# A nanobody against a Brevibacillus phage ABA sandwich domain

The surface this nanobody covers is a mixed one, where helices and strands meet exposed loops carrying aromatic and polar side chains. It belongs to a phage ABA sandwich domain-containing protein from Brevibacillus. All structures and binding outcomes here come from computational prediction, and none has been measured in an experiment.

Target sequence: MTEQQIIETLATKVMGWEQKNLPNNDAGLPYYAEYWVNDEGLKIKPVNFWNPFHSLTDAFQVVDKLLGHFYLFELMSNEDGWIATFKLVDGNFIYPKEWEGAGETREQAICNAAMKVVALKKEDSNVKF

Starting nanobody: DVQLVESGGGLVHPGGSLRLSCAASGRPLSKYNVGWFRQAPGKDREFVAAIRWFLDVTYYADSVQGRFTISRDNDKNSVYLQMNSLKPEDTAVYYCAASRSSYRLSSEDSYDYWGRGTQVTVSS

Predicted starting complex, target first:
Amino acid sequence: MTEQQIIETLATKVMGWEQKNLPNNDAGLPYYAEYWVNDEGLKIKPVNFWNPFHSLTDAFQVVDKLLGHFYLFELMSNEDGWIATFKLVDGNFIYPKEWEGAGETREQAICNAAMKVVALKKEDSNVKF
Amino acid sequence: DVQLVESGGGLVHPGGSLRLSCAASGRPLSKYNVGWFRQAPGKDREFVAAIRWFLDVTYYADSVQGRFTISRDNDKNSVYLQMNSLKPEDTAVYYCAASRSSYRLSSEDSYDYWGRGTQVTVSS
């Protein structure tokens, strides 16, 4: 899985964002650019400005989103880099689910762990209402 | 308000299978966490399984792990409980329940909306 595929998966599956081509508000000639947009239609930022694999700030947006859904988060170092762990715990649940990712950097460990939370499987792009 | 109706219960021999359905009306289940609970005669209602709306993460009581599977079908606004390798101790009334809160989904107190239940009887 490429770095770009990881970024797109975390943006869509964890953050709940959609990629849209929208007008750029910069001064000068109007440009259309690709933006991440949330489920309320709010422009978040240009697609190329969000990178949890190389930005710790962006990686912690992923962490904070999962924490808001009652995942617990651990991050520790070892001689080879970093290990991030997400746990999903319910007070009456005896065997909590855990997902662990490793990386040379904290953000890479976080992204790798979050990708295990999402689990690589085919998406149903034809969801009906 | 969401209204929940369970179906698919019945009499089955040990080792058999049933699929329970929890059909919702009034509101889409796509933003609801759904749980299955059961109550055998003379016993407290107990947790069986739950599915979170966020990332469809599933939970199972230890007594049903590996035998029961919870799933969601948004097209039919329904949640299912596939019950395999049924045992006499699985005999109970099965209830589905829904909550918008993701907190403590194994606790019945976390659920705001409940169905009327469907009887499952596992007998020789």

Numbering runs sequentially along each chain, without an antibody scheme. At the start, the binder's CDR2 sets Phe54 against the target's Val14, Lys65, Leu66, His69 and Tyr71, while CDR3 lies on the target's Phe70 and Asp90. Each variant is built on the current lead, the best design so far, and compared with it.

## CDR3 and the loop around the target's Asp90

The first variant combines S101K and S106G in CDR3, and predicted affinity is higher. Position 101 makes no lasting contact as either residue. The binder's Ser106 hydrogen-bonds to the target's Asp90, whereas Gly106 uses its backbone to bond to the target's Asn92, and the binder's Tyr103 lifts off Phe70. Glycine's flexibility may let the loop settle differently, though the two edits are not separated. Both are carried forward.

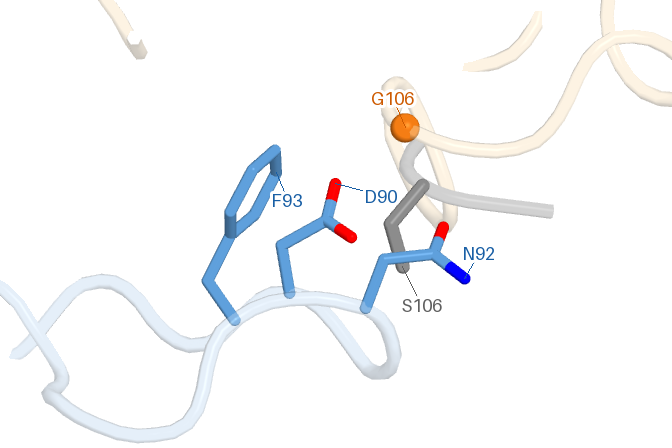
S106G beside the target's Asp90, Asn92 and Phe93, with the old side chain in gray, the new in orange and target residues in blue. The close-ups each come from a single predicted structure, whose polar contacts are dashed; the discussion ignores those that don't recur across predictions.

With Y103F and L105Y, also in CDR3, predicted affinity is much lower. In the current lead, Tyr103 only grazes the target's Asp90, and the backbone of Leu105 bonds to that same aspartate. The variant has no reliable placement on the target, so we cannot tell whether the lost hydroxyl or the added ring is responsible.

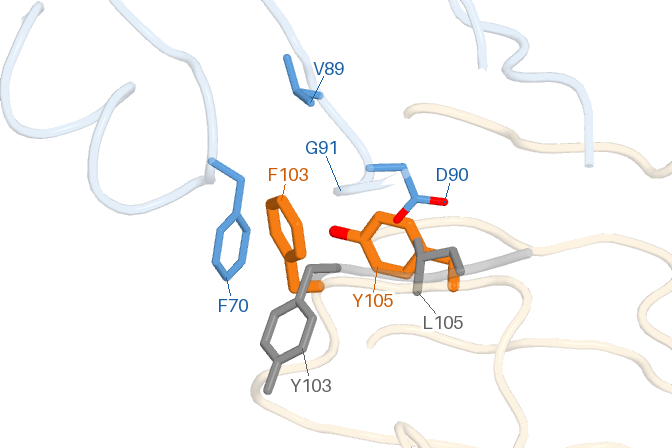
Y103F and L105Y with the target's Phe70, Val89, Asp90 and Gly91.

## The face around the target's His69 and Phe70

Three edits come together, N33D in CDR1, W53S in CDR2 and S99T in CDR3, and predicted affinity is higher. Positions 33 and 99 have no persistent target contact before or after, and Ser53 gives up the tryptophan's packing on the target's His69.

The gains lie elsewhere. The binder's Arg52 moves from the target's Leu88 to Phe70, Phe54 gains packing on Val14, and Lys101 bonds to the backbone of the target's Gly68, while Val57 and Thr58 let go of the target's Lys97. Removing a bulky ring may allow this reseating, but no edit can take individual credit. All three join the current lead.

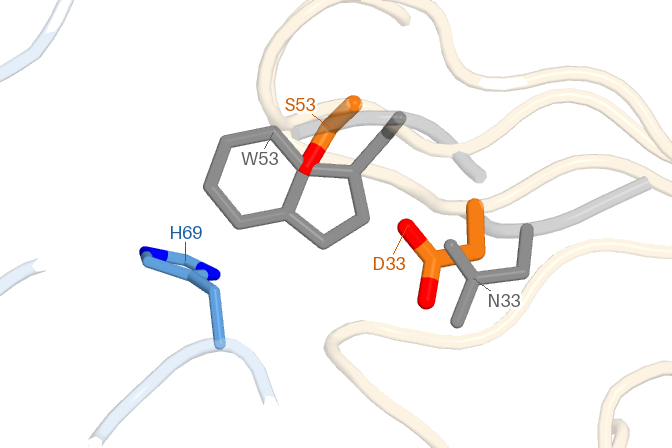
W53S and N33D, shown with the target's His69.

Pairing L55R in CDR2 with Y103F in CDR3 gives much lower predicted affinity. The binder's Leu55 brushes the target's Lys13, Tyr71 and Val117. Tyr103 by now rests on the target's Phe70, Val89, Asp90 and Gly91, with a main-chain hydrogen bond to Gly91. An arginine near Lys13 could be repelled, and the tyrosine hydroxyl could matter, but the variant yields no trustworthy pose in which to check either idea.

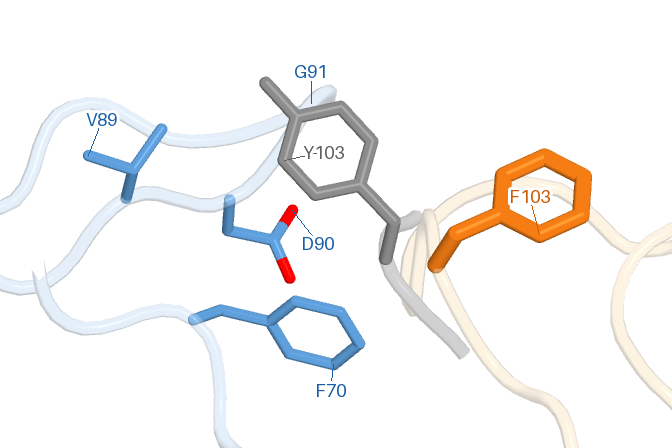
Y103F near the target's Phe70, Val89, Asp90 and Gly91, with the variant laid onto the earlier design's pose.

## The target's Asn92 and C-terminal tail

For T58K in CDR2 with G106D in CDR3, predicted affinity is lower. Thr58 skims the target's Ser125, and the longer lysine only skims Asp124, Ser125 and Val127. Asp106 reaches the target's Phe129, but the backbone bonds from binder positions 105, 106 and 107 to the target's Asn92 all disappear. That suggests a disturbed CDR3 turn, although the lysine may contribute.

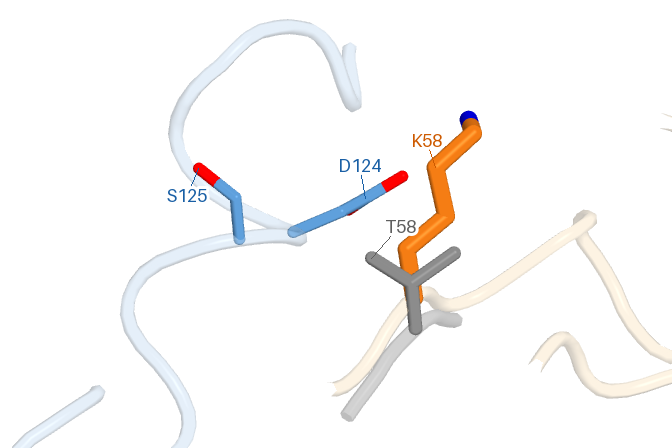
T58K next to the target's Asp124 and Ser125.

The conservative CDR3 edit R104K leaves predicted affinity lower. Lysine keeps the positive charge and lies against the target's Gly91 and Asn92 just as arginine does, yet the binder's Ser107 loses its backbone bond to Asn92. The cost may therefore be indirect, arising from the shape of the loop.

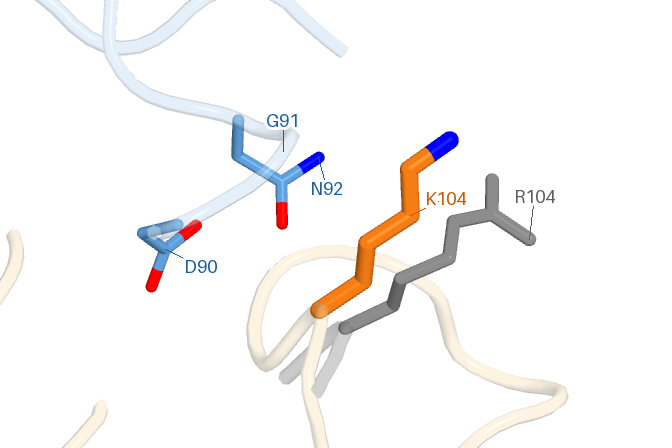
R104K alongside the target's Asp90, Gly91 and Asn92.

Predicted affinity is much lower with G106R alone. Like aspartate, arginine exchanges glycine's backbone bond to the target's Asn92 for contact with Phe129. The binder's Phe47, Tyr103 and Arg104 also lose their packing on the target's Phe93, Asp90 and Asn92, respectively. New contacts from the binder's Tyr59 to Tyr95 and from the Leu105 backbone to Asp90 evidently do not compensate. Since opposite charges both lose the Asn92 bond, and the original serine lacks it too, the turn probably prefers having no side chain here.

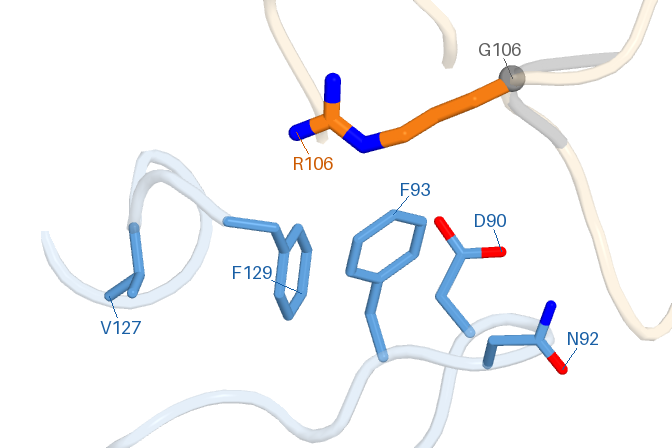
G106R among the target's Asp90, Asn92, Phe93, Val127 and Phe129.

## CDR2 across the target's strands and helices

V57A and Y59N shrink two CDR2 side chains, and predicted affinity is lower. Valine sits on the target's Leu88, while alanine makes only glancing contact with Leu88 and Tyr71. Tyr59 spans the target's Asp90, Phe93 and Val127, of which asparagine keeps just Phe93.

The binder's Thr58 and Leu105 gain backbone bonds to the target's Lys97 and Asp90, but Leu105 and Ser107 release Asn92, and Tyr103 comes off Asp90. Reduced nonpolar coverage at either edited position could explain the result.

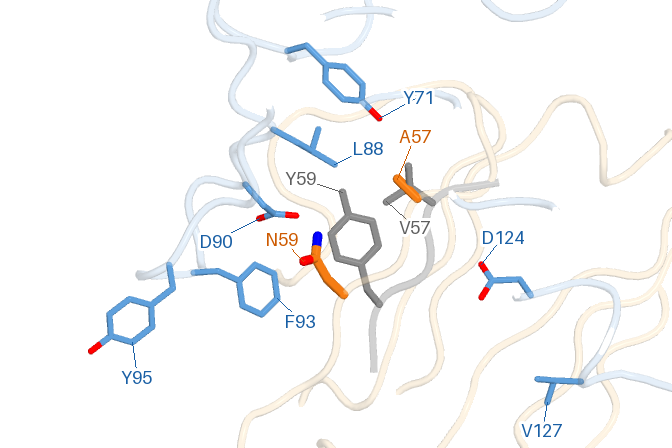
Y59N and V57A with target residues including Leu88, Asp90, Phe93 and Val127.

When K31F, F54L and S102K are made together, one in each CDR, predicted affinity is much lower. In the current lead, Lys31 forms a salt bridge with the target's Asp39, Phe54 fills the patch between the target's Val14 and Tyr71, and Ser102 just reaches Phe70. The variant removes both the bridging charge and a well-seated ring, and it cannot be placed with confidence. Any of the three edits could contribute.

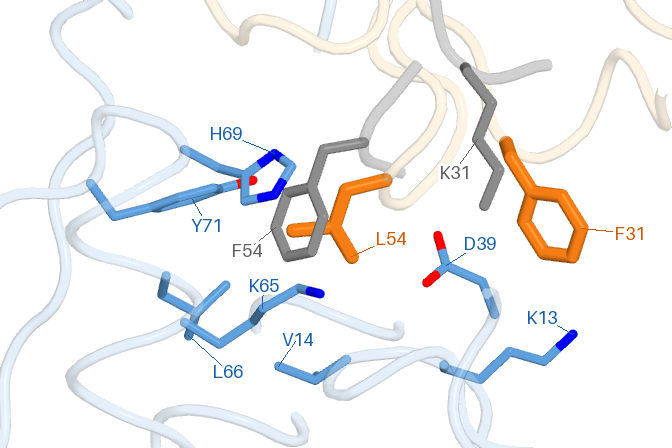
F54L and K31F with target residues including Val14, Asp39, Leu66, His69 and Tyr71.

L55Y, on its own in CDR2, makes predicted affinity much lower. Leucine's contacts with the target's Lys13, Tyr71 and Val117 are light, yet with tyrosine no dependable pose emerges. Together with the earlier arginine variant, this suggests little room for a bigger or more polar side chain. A lightly touching residue is not necessarily free to change.

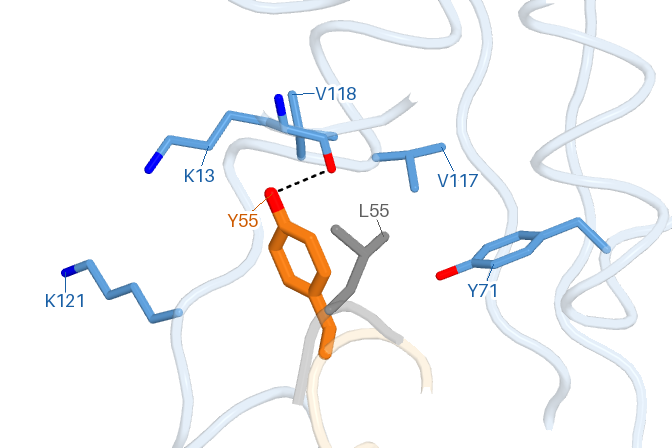
L55Y near the target's Lys13, Tyr71, Val117, Val118 and Lys121.

With F54N in CDR2 and K101T in CDR3, predicted affinity is again much lower. Small, polar asparagine is a poor chemical match for the patch formed by the target's Val14, Lys65, Leu66, His69 and Tyr71. Threonine is probably too short to copy Lys101, which lies on the target's Phe70 and bonds to the Gly68 backbone. The variant's pose is uncertain, and the two effects cannot be separated.

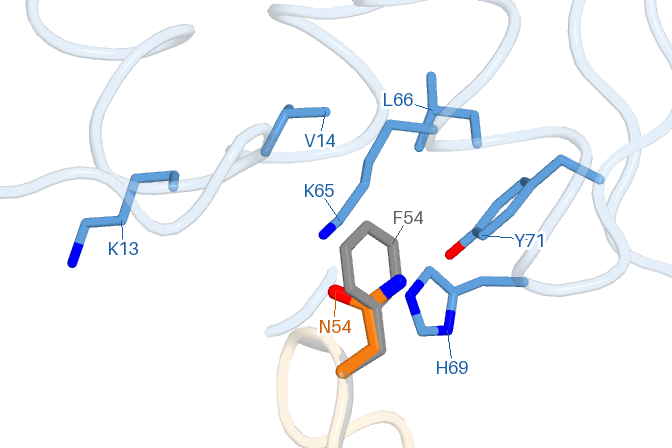
F54N by the target's Val14, Lys65, Leu66, His69 and Tyr71, with the variant laid onto the earlier design's pose.

## From the target's Phe70 to Tyr95

The single CDR3 edit Y103R results in lower predicted affinity. Arginine still leans on the target's Phe70, but it loses the tyrosine's packing on Val89, Asp90 and Gly91 and the main-chain bond to Gly91. The binder's Leu105 also lets go of Asn92. A positive charge near Asp90 might look attractive, but the flexible chain seems unable to brace this loop as tyrosine does.

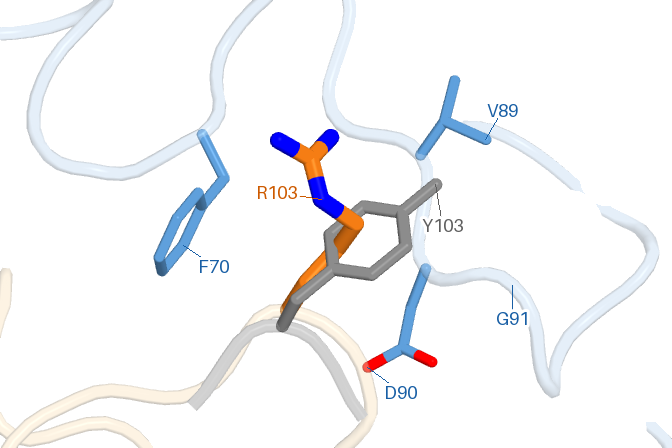
Y103R against the target's Phe70, Val89, Asp90 and Gly91.

V57P puts a proline into CDR2, and predicted affinity is higher. Proline keeps valine's contact with the target's Leu88 and adds one with Tyr95. Its compact ring suits an aromatic neighbor and may also stiffen the loop, which fits with alanine's poorer coverage here. The edit enters the current lead.

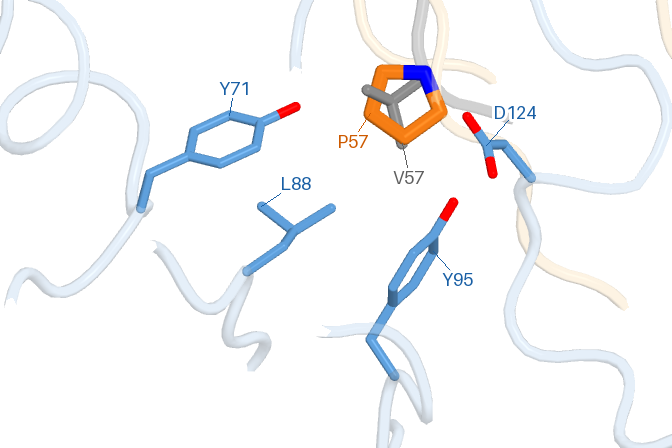
V57P beside the target's Tyr71, Leu88, Tyr95 and Asp124.

Combining Y103F with L105V in CDR3 gives lower predicted affinity. Phenylalanine retains only the contact with the target's Phe70, losing those with Val89, Asp90 and Gly91, including the main-chain bond. The backbone at binder position 105 switches from the target's Asn92 to Asp90. Every variant containing Phe103 has fared worse, which hints that the hydroxyl matters, but that edit is never tested alone.

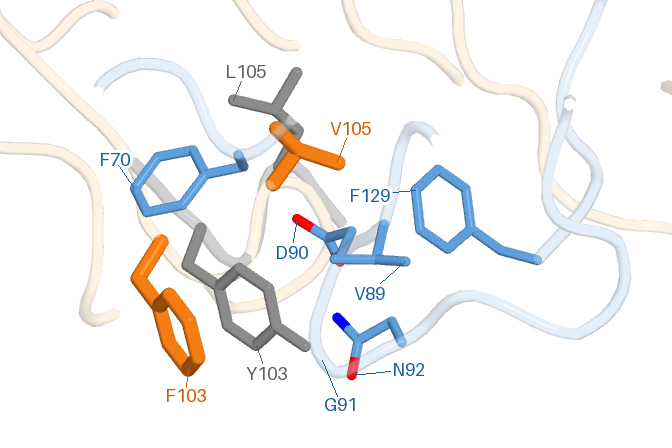
Y103F and L105V with target residues including Phe70, Asp90, Gly91 and Asn92.

With K101F in CDR3, predicted affinity is much lower. Lysine can lay its aliphatic stem on the target's Phe70 and offer its amino group to the Gly68 backbone. Phenylalanine has no side-chain donor and finds no stable contact at all. The binder's Pro57 picks up the target's Lys97, while Tyr103 loses Asp90. In this setting, reach and hydrogen bonding appear more useful than another aromatic ring.

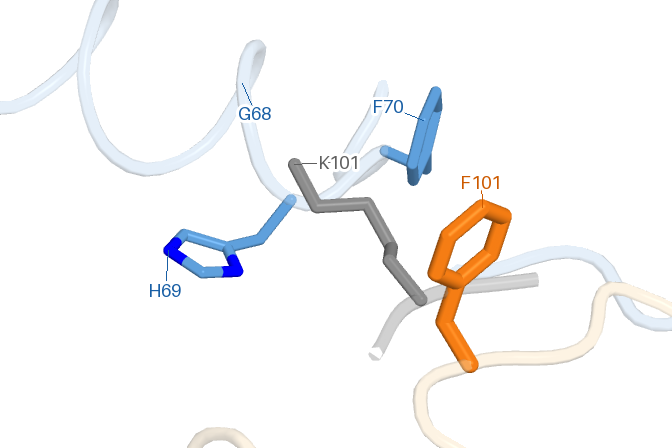
K101F near the target's Gly68, His69 and Phe70.

R104K returns, now in the current lead carrying Pro57, and predicted affinity is about the same. Both side chains rest on the target's Gly91 and Asn92, and this time no neighboring bond is lost. The earlier penalty thus seems to depend on context, though the contacts do not show why. Arg104 stays.

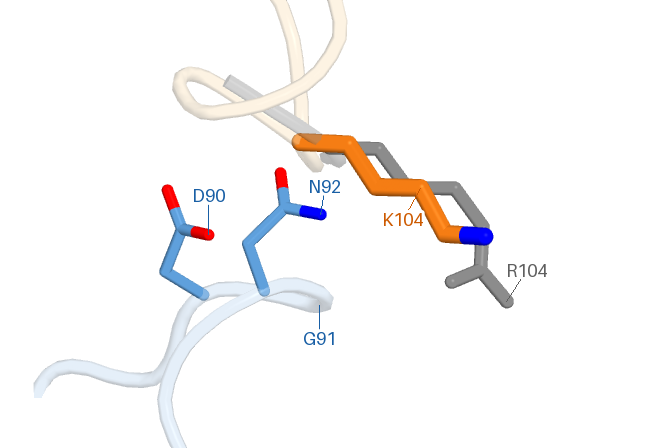
R104K with the target's Asp90, Gly91 and Asn92.

## The whole interface

The best design overall carries N33D, W53S, V57P, S99T, S101K and S106G. Its predicted affinity is much higher than that of the starting nanobody, and its interface is modelled with confidence.

Final nanobody: DVQLVESGGGLVHPGGSLRLSCAASGRPLSKYDVGWFRQAPGKDREFVAAIRSFLDPTYYADSVQGRFTISRDNDKNSVYLQMNSLKPEDTAVYYCAATRKSYRLGSEDSYDYWGRGTQVTVSS

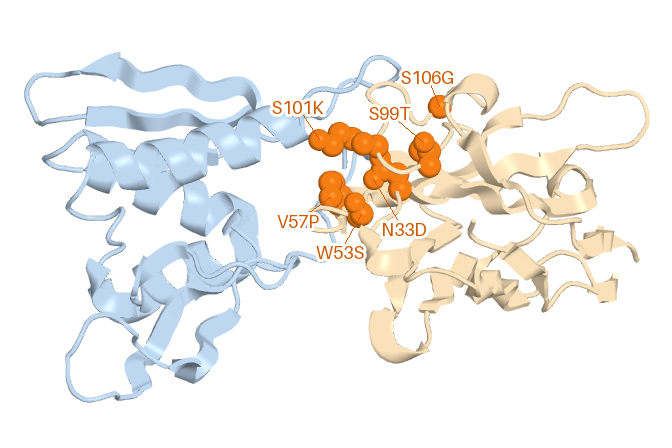
The final complex, with the target in pale blue, the binder in pale orange and side chains that differ from the start as orange spheres.

In CDR2, the predictions favor Phe54 on the target patch around Leu66 and His69, a moderate aliphatic side chain at 55 beside Val118, proline at 57 on Leu88 and Tyr95, and a broad ring at 59 across Phe93 and Tyr95. Salt bridges join the binder's Lys31 to Asp39 and Arg52 to Asp90, while its Thr58, Tyr60 and Gln65 engage the target's tail. Of these positions, only 55 and 57 are tested individually.

In CDR3, they favor a long hydrogen-bond donor at 101 for the target's Gly68, tyrosine at 103 between Phe70 and Gly91, and glycine at 106, within a turn whose backbone grips Asn92. Position 104 can accept lysine in the final setting, without a predicted gain. The changes to avoid are extra bulk at 55, an aromatic ring at 101, arginine at 103, a charged side chain at 106 and, less certainly, removal of the ring at 54 or the hydroxyl at 103.